Design review of a nanobody against an HTH hxlR-type domain-containing protein

Target, an HTH hxlR-type domain-containing protein from Bacilli (possibly one domain of it): MKELTIADTENFEIQSCRIEDGLEVLSGKWKLKILMQIFKNPTIRFSVLQKAIPGITQKMLTKNLRELEAEELIERRVYPTIPPKVEYALTEHGKELAPILDQLHYFGLKHRSYLEQKVNQKNG

Starting nanobody (VHH): QVQLVESGGGLVQAGGSLRLSCAASGSILVIFIMGWYRQAPGKQREVVATSGFFGGGNYADSVKGRFTISRDNDKNTVDLQMNNLKPEDTADYYCRALAFYPGSGTTAYWGQGTQVTVSS

Modelled complex:
Amino acid sequence: MKELTIADTENFEIQSCRIEDGLEVLSGKWKLKILMQIFKNPTIRFSVLQKAIPGITQKMLTKNLRELEAEELIERRVYPTIPPKVEYALTEHGKELAPILDQLHYFGLKHRSYLEQKVNQKNG
Amino acid sequence: QVQLVESGGGLVQAGGSLRLSCAASGSILVIFIMGWYRQAPGKQREVVATSGFFGGGNYADSVKGRFTISRDNDKNTVDLQMNNLKPEDTADYYCRALAFYPGSGTTAYWGQGTQVTVSS
């Protein structure tokens, strides 16, 4: 892997807005739900994760975990026991999502309250 | 209604450690932010550390690197691990929770406080 220079980083950042790259991390029906469960339980087994997400099939969970792992947001930990123990955890890179998700959570709560208040004013 | 109960305060020598814990109970829907504040005699209450739901921590400059906030959303607790304590850390420490209720918005709740004394 080539080491990026400061100049390379500056040129890349100047050339485009990359908000879509950040949003893609959370895209689809399942990735955010999976990440939220791993944030809640920092070392979680596959079966526990599947039970925590209503409607997700084993095939869907496996696919999304592979995608999150390929993005280096989570890591898969395999312990050589009999039977093998497999757990998922956030990487240090994945943990950088915490403050972003906190701000989205805060806005979501305020936004929902704002909309509910406008409905109540119209109905009352 | 949310009730906050702090524990873990006490007397400790400089350089020592203490762990404060705060448990929230009652009619809880969502606690958005939990944190620790402190007030030394004759001074205004100041923020020490706060934690969002996903574990993002914010710290006062005076405690960075020495204090660690942690939060357990299943138990509705927030802990403050205080290491390398200094006499300047002597204060009453208060837990604060910012809870969200539909229609009412956010409401701040405070604990009764726990005393931390750091001796030379």

The site is a helical surface of the target, and residues are numbered sequentially along each chain, without an antibody numbering scheme. In the starting design, the binder's CDR2 places Phe54 in a largely hydrophobic patch around target Met36, Phe39 and Leu101, while the loop's backbone hydrogen-bonds to target Asp102. Binder Val30 and Phe32 in CDR1 and Phe100 in CDR3 gather around target Leu109, and framework Asp74 forms a salt bridge with target Lys40.

All structures, and the effect of every sequence change, come from computer prediction rather than measurement. Every swap is in the binder, and each variant is made from and compared with the baseline, the best design up to that point.

Variant 1. F54A cuts back the CDR2 ring that lies against target Met36, Phe39, Ala98, Leu101, Asp102 and His105. The swap is computed to be unfavorable, and the model cannot place the binder with confidence. Alanine can still offer a backbone hydrogen bond to target Asp102, so the likely cost is the hydrophobic surface that a methyl group leaves uncovered.

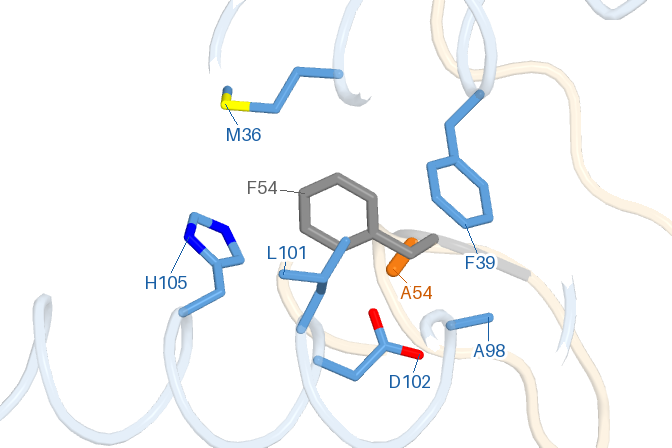
F54A laid onto the baseline's pose, with the old side chain in gray, the new one in orange, and target Met36, Phe39, Ala98, Leu101, Asp102 and His105 in blue. Only one of the repeated predictions is pictured each time, with dashes for its possible hydrogen bonds; some don't hold up in repeat predictions, and the text doesn't count them.

Variant 2. G52P+G56N+G103R replaces three glycines. Binder Gly52 grazes target Asp102, Gly56 bonds to it through the backbone, and Gly103 brushes target Ser113. This variant ranks lower and yields no reliable pose. Glycine permits backbone angles that other residues resist, so a distorted loop is plausible, but no one swap can be blamed.

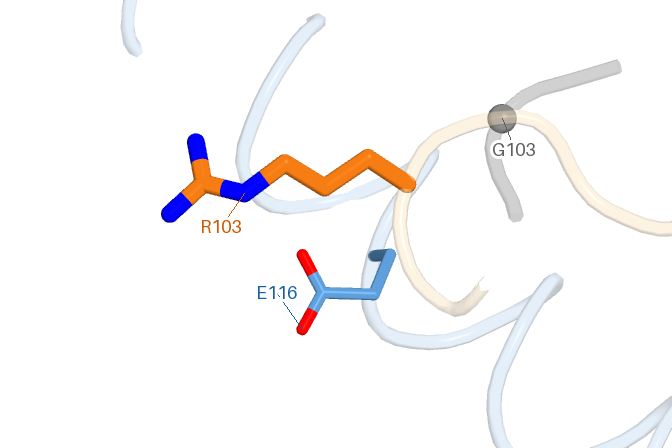
G103R beside target Glu116.

Variant 3. In V30L+F32Y+F53L, the old Val30 rests on target Leu109, Phe32 on target Tyr106 and Leu109, and Phe53 on target His105, with a backbone hydrogen bond to target Asp102. By the model, the variant is less likely to bind, and its placement is uncertain. Leucine at 53 gives up a flat ring against the histidine, and leucine at 30 may fit less neatly than valine. The three effects cannot be separated.

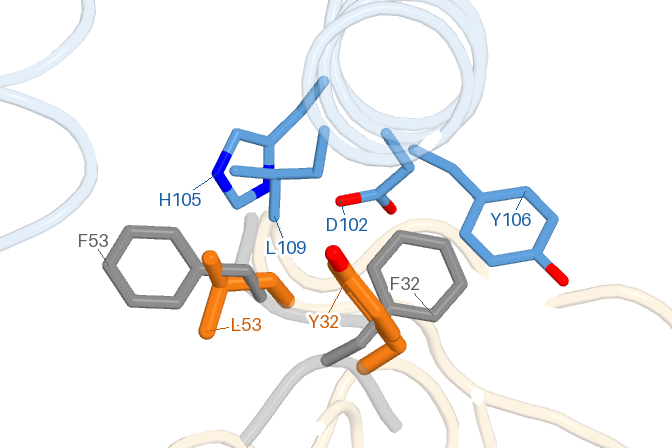
F32Y and F53L with target Asp102, His105, Tyr106 and Leu109.

Variant 4. G55P+P102E+G103L alters residues that only skim the target: binder Gly55 at target Asp102, binder Pro102 at target Glu116, and binder Gly103 at target Ser113. The combination is expected to hurt, and no dependable pose emerges. The new glutamate may be repelled by target Glu116, and moving prolines and glycines may reshape both loops.

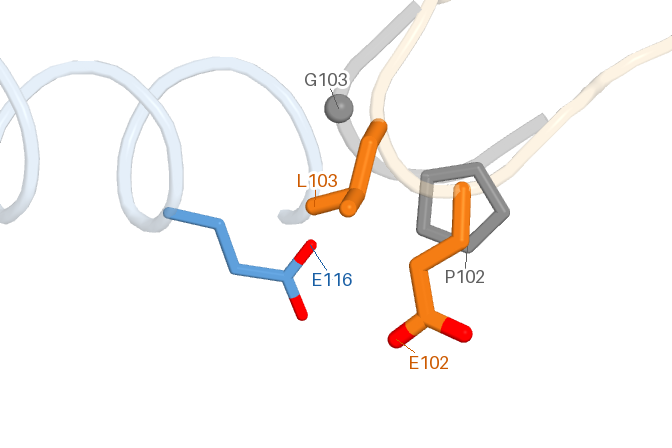
P102E and G103L near target Glu116.

Variant 5. F100W enlarges the CDR3 ring that sits on target Leu109 and Ser113. The model ranks it lower and does not settle on a binding mode. Since the swap stands alone, the loss belongs to tryptophan, whose fused rings may be too wide for this stretch of helix.

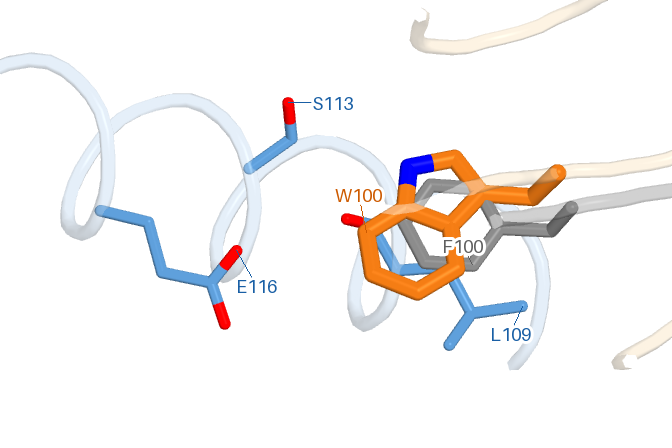
F100W with target Leu109, Ser113 and Glu116.

Variant 6. F32N+G52R+F100H replaces both binder phenylalanines that touch target Leu109, along with the glycine grazing target Asp102. The set is computed to be unfavorable, with no trustworthy pose. Asparagine and histidine are more polar partners for a leucine, which could explain the result. Arginine might pair with the aspartate in principle, but may lack room where a glycine stood.

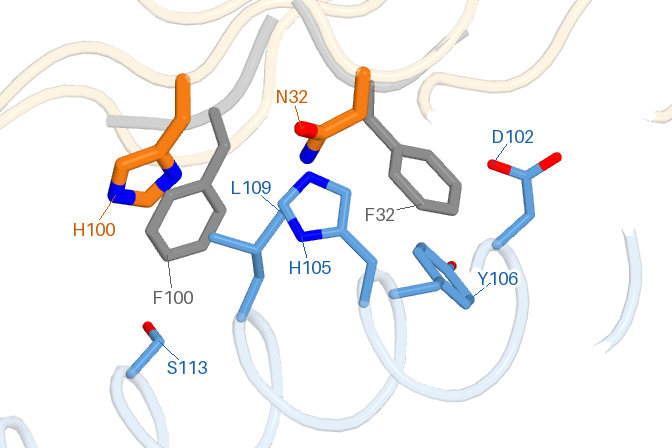
F100H and F32N laid onto the baseline's pose, with target Asp102, His105, Tyr106, Leu109 and Ser113.

Variant 7. F32V+G52D+F54L changes the binder's ring on target Tyr106 and Leu109, its glycine near target Asp102, and its ring in the target's Met36 patch. This variant is predicted to be less likely to bind, and the model cannot position it reliably. Valine and leucine stay hydrophobic but cover less area, while the new aspartate brings negative charge toward another acid. Any of these could contribute.

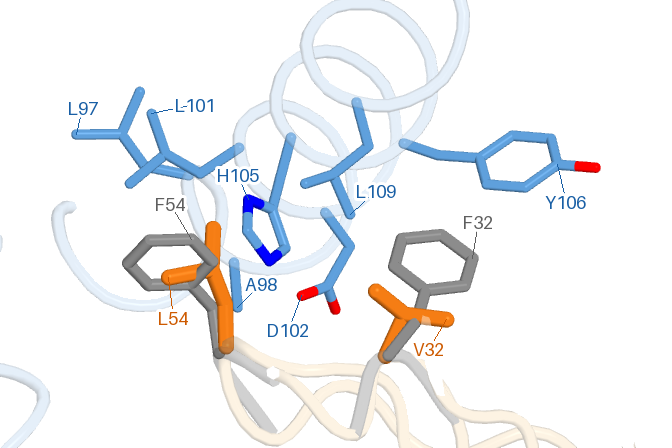
F54L and F32V laid onto the baseline's pose, with target Ala98, Leu101, Asp102, His105, Tyr106 and Leu109.

Variant 8. F54W puts a larger aromatic where binder Phe54 meets target Met36, Phe39, Leu101 and their neighbors. The ranking is about level, and the starting design remains the baseline. The pose is uncertain, so the fit of the tryptophan is unknown. Taken with F54A, the result suggests that this patch tolerates added bulk better than lost bulk.

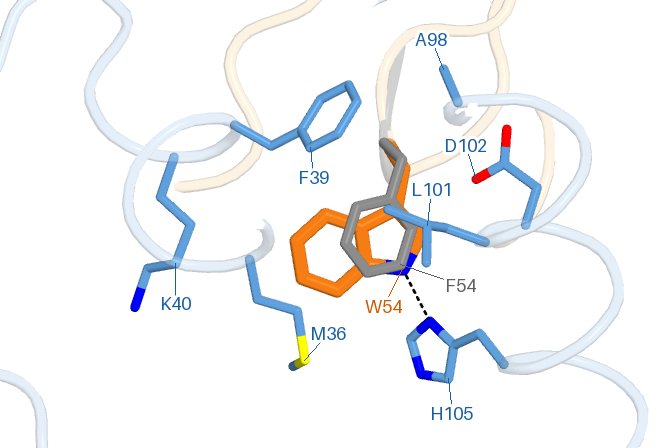
F54W among target Met36, Phe39, Lys40, Ala98, Leu101, Asp102 and His105.

Variant 9. F32Y+F53W+G56S acts on the binder's rings at target Tyr106 and Leu109 (Phe32) and His105 (Phe53), and on the glycine whose backbone bonds to target Asp102. Together the swaps are expected to help, and all three enter the baseline. Binder Tyr32 and Trp53 keep their predecessors' contacts, although binder Phe54 no longer packs against target His105. Binder Ser56 keeps the backbone bond, adds a side-chain hydrogen bond to target Asp102, and rests on target Ala98 and Pro99. A small hydroxyl donor suits a carboxylate, making serine an attractive explanation, though it is not tested alone. F32Y also appears in variant 3, so it does not decide the outcome by itself.

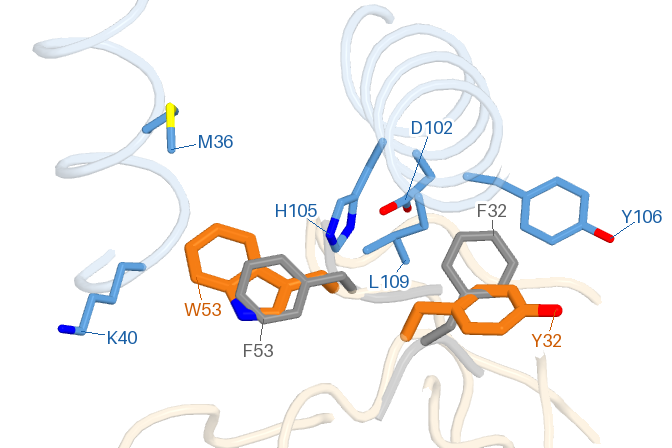
F32Y and F53W with target Met36, Lys40, Asp102, His105, Tyr106 and Leu109.

Variant 10. S56R replaces the serine that bonds to target Asp102 and lies against target Ala98 and Pro99. The swap is computed to be strongly unfavorable, and a confident pose is lost. Opposite charges look promising on paper, but this position is already close against the helix. Arginine probably cannot fit there or reproduce the short reach of the hydroxyl.

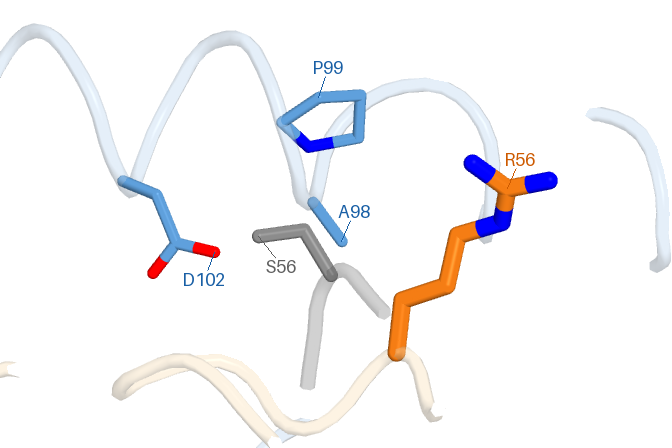
S56R with target Ala98, Pro99 and Asp102.

Variant 11. L29S+F100Y+T106M changes the binder's ring on target Leu109 and Ser113, plus Leu29 and Thr106, neither of which has a stable target contact. The variant ranks far higher and becomes the baseline. Binder Tyr100 retains the packing and adds a hydrogen bond to target Glu116, while binder Met106 reaches target Tyr106 and Leu109. Binder Ser29 stays out of contact. Elsewhere, binder Tyr32 gains a bond to the backbone of target Asp102 and packing on target His105, and binder Trp53 meets target Met36. The gain plausibly comes from a hydroxyl finding an acid and a long, flexible side chain covering more hydrophobic surface, though the credit is shared.

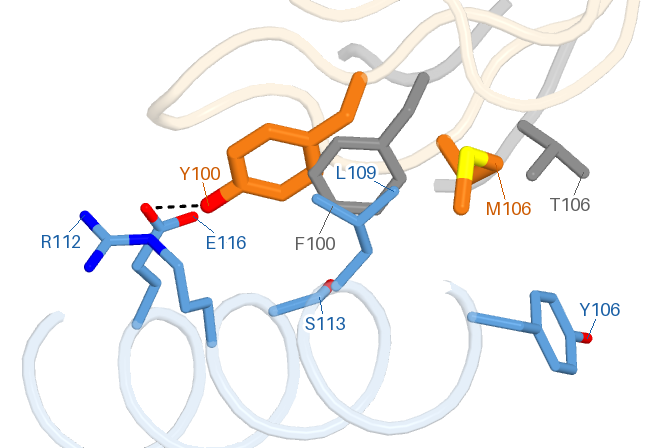
F100Y and T106M with target Tyr106, Leu109, Arg112, Ser113 and Glu116.

Variant 12. V30I adds a methylene to the CDR1 valine resting on target Leu109. By the model, this makes binding less likely. Binder Ile30 touches the same leucine, so the contacts do not explain the drop. The space may simply suit the shorter side chain.

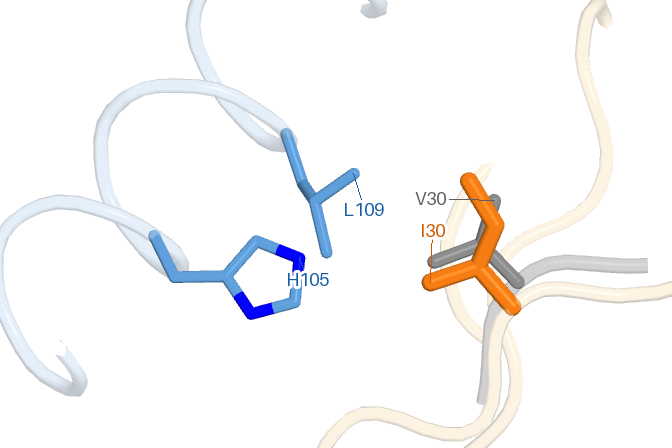
V30I near target His105 and Leu109.

Variant 13. V30L+Y32R+G55Y replaces the valine on target Leu109, the glycine skimming target Asp102, and binder Tyr32, which bonds to that aspartate's backbone and lies on target His105, Tyr106 and Leu109. These swaps are expected to hurt a great deal, and the binder has no reliable placement. Arginine puts a charge where a ring covered hydrophobic surface, and the other two add bulk in possibly tight spaces. Their separate shares are unknown.

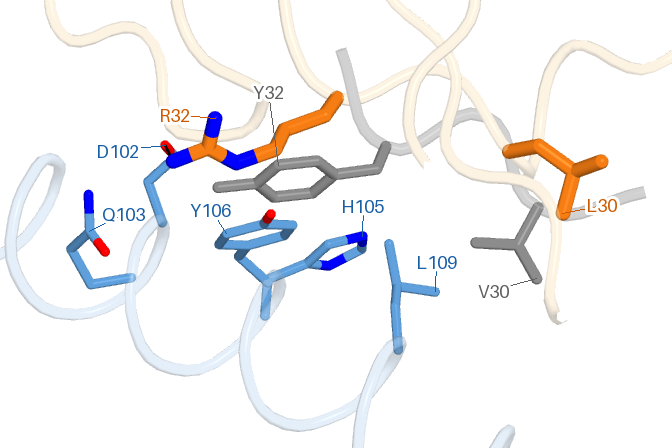
Y32R and V30L with target Asp102, Gln103, His105, Tyr106 and Leu109.

Variant 14. V30A+G55I+Y100V shrinks two binder residues on target Leu109, including the tyrosine that also meets target Ser113 and Glu116, and enlarges the glycine near target Asp102. It ranks far lower, and the pose shifts. Binder Ala30 hardly reaches the leucine, and Val100 keeps only that contact. Binder Tyr32 loses its hold on target Asp102 and His105, and binder Trp53 leaves target Met36. There are gains: binder Ile55 packs on target Ala98, Pro99 and Asp102, with a backbone bond to the last, and binder Tyr101 makes a backbone bond to target Ser113. These apparently fail to offset the losses, so new contacts alone do not imply a better design.

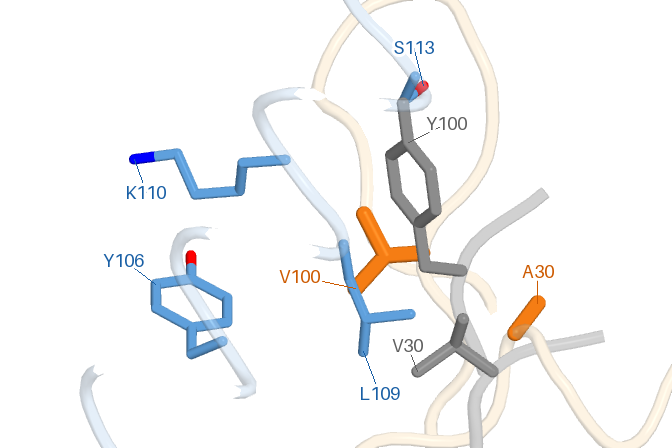
Y100V and V30A, with the old binder laid onto the new pose, near target Tyr106, Leu109, Lys110 and Ser113.

Variant 15. G105A adds a methyl group to a CDR3 glycine that brushes target Ser113. The model computes the swap to be unfavorable. Binder Ala105 only grazes target Ser113 and Gln117, which says little about the cause. The loop may need glycine's backbone freedom here.

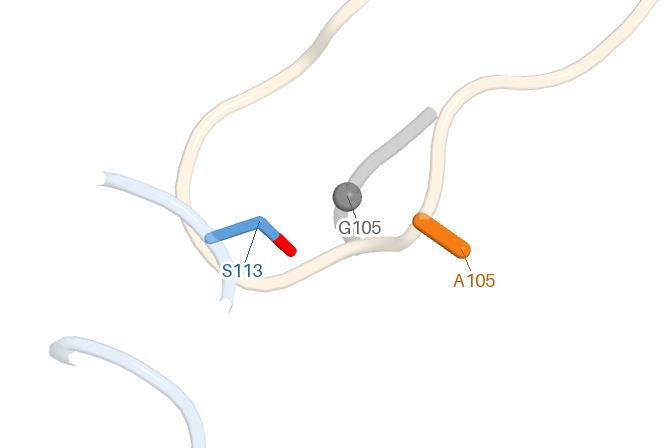
G105A next to target Ser113.

Variant 16. L98E puts a charge in place of a CDR3 leucine with no stable target contact. The variant is more likely to bind, by the model, and is carried forward as the baseline. Binder Glu98 makes no lasting contact either, but other residues adjust. Binder Gly55 gains a backbone bond to target Asp102, binder Tyr100 packs on target Glu116, and binder Met106 reaches target Lys110. Binder Tyr32 gives up its bond to the target Asp102 backbone and its packing on target His105. The effect seems indirect, perhaps through the way CDR3 sits.

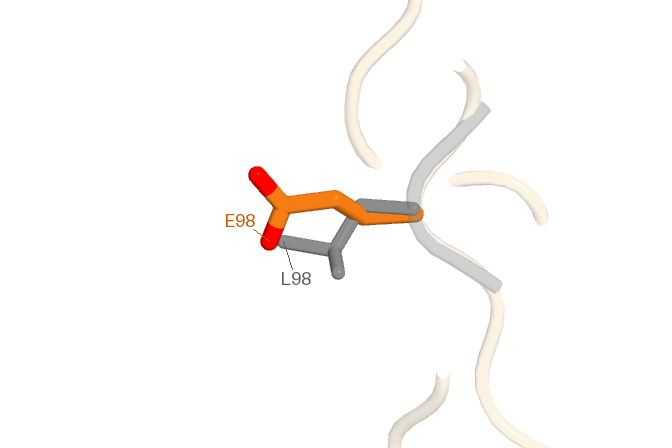
L98E, with no target residue close enough to be drawn.

Variant 17. S56D+Y100F+G103F changes binder Ser56, bonded to target Asp102; binder Tyr100, which lies along target Leu109, Arg112 and Ser113 and bonds to target Glu116; and binder Gly103, whose backbone now also bonds to that glutamate. The variant ranks much lower, without a credible pose. It removes a hydroxyl donor from each target acid, sets one aspartate against another, and may crowd the CDR3 turn. Each is a plausible cost, but none is isolated.

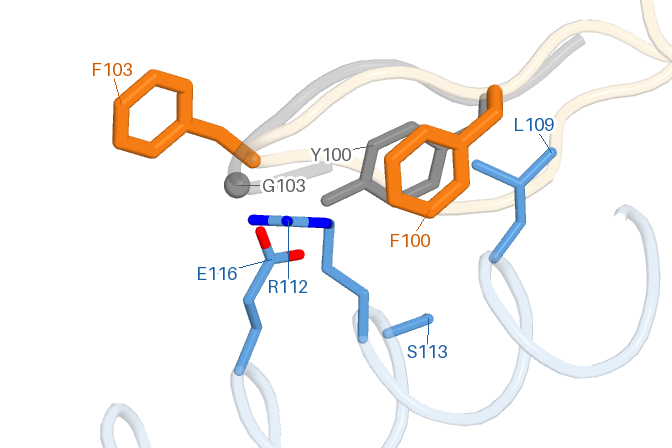
G103F and Y100F laid onto the baseline's pose, with target Leu109, Arg112, Ser113 and Glu116.

The best design overall is variant 16, which carries L29S+F32Y+F53W+G56S+L98E+F100Y+T106M. It ranks far above the start, and its interface is predicted with confidence.

Final nanobody: QVQLVESGGGLVQAGGSLRLSCAASGSISVIYIMGWYRQAPGKQREVVATSGWFGSGNYADSVKGRFTISRDNDKNTVDLQMNNLKPEDTADYYCRAEAYYPGSGMTAYWGQGTQVTVSS

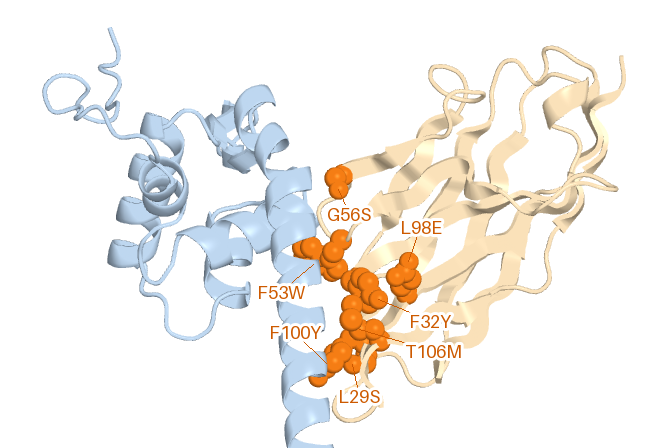
The whole final complex, with the target in pale blue, the binder in pale orange, and the side chains that differ from the start as orange spheres.

The predictions favor a binder that covers two hydrophobic patches and donates hydrogen bonds to two acids. For the patch at target Met36, Phe39 and Leu101, they favor a large aromatic at binder position 54, where phenylalanine serves and tryptophan brings no gain. Beside it, binder Trp53 lies on target Lys40 and His105, and binder Asp74 pairs with that lysine. Around target Tyr106 and Leu109, the favored set is valine at 30, tyrosine at 32, tyrosine at 100 and methionine at 106.

Target Asp102 is best met by the CDR2 backbone and a small donor such as binder Ser56, and target Glu116 by the binder's Tyr100 hydroxyl and Gly103 backbone. Support for the residues at binder positions 32, 53 and 106 comes only from combined swaps. Binder Glu98 is favored on its own, despite staying off the target.

The predictions argue against alanine at binder position 54, arginine at 56, tryptophan at 100, isoleucine at 30 and alanine at 105. With less certainty, they also discourage placing acids near target Asp102 or Glu116, trading the rings on target Leu109 for small or strongly polar residues, and replacing the binder's glycines at 52, 55 and 103.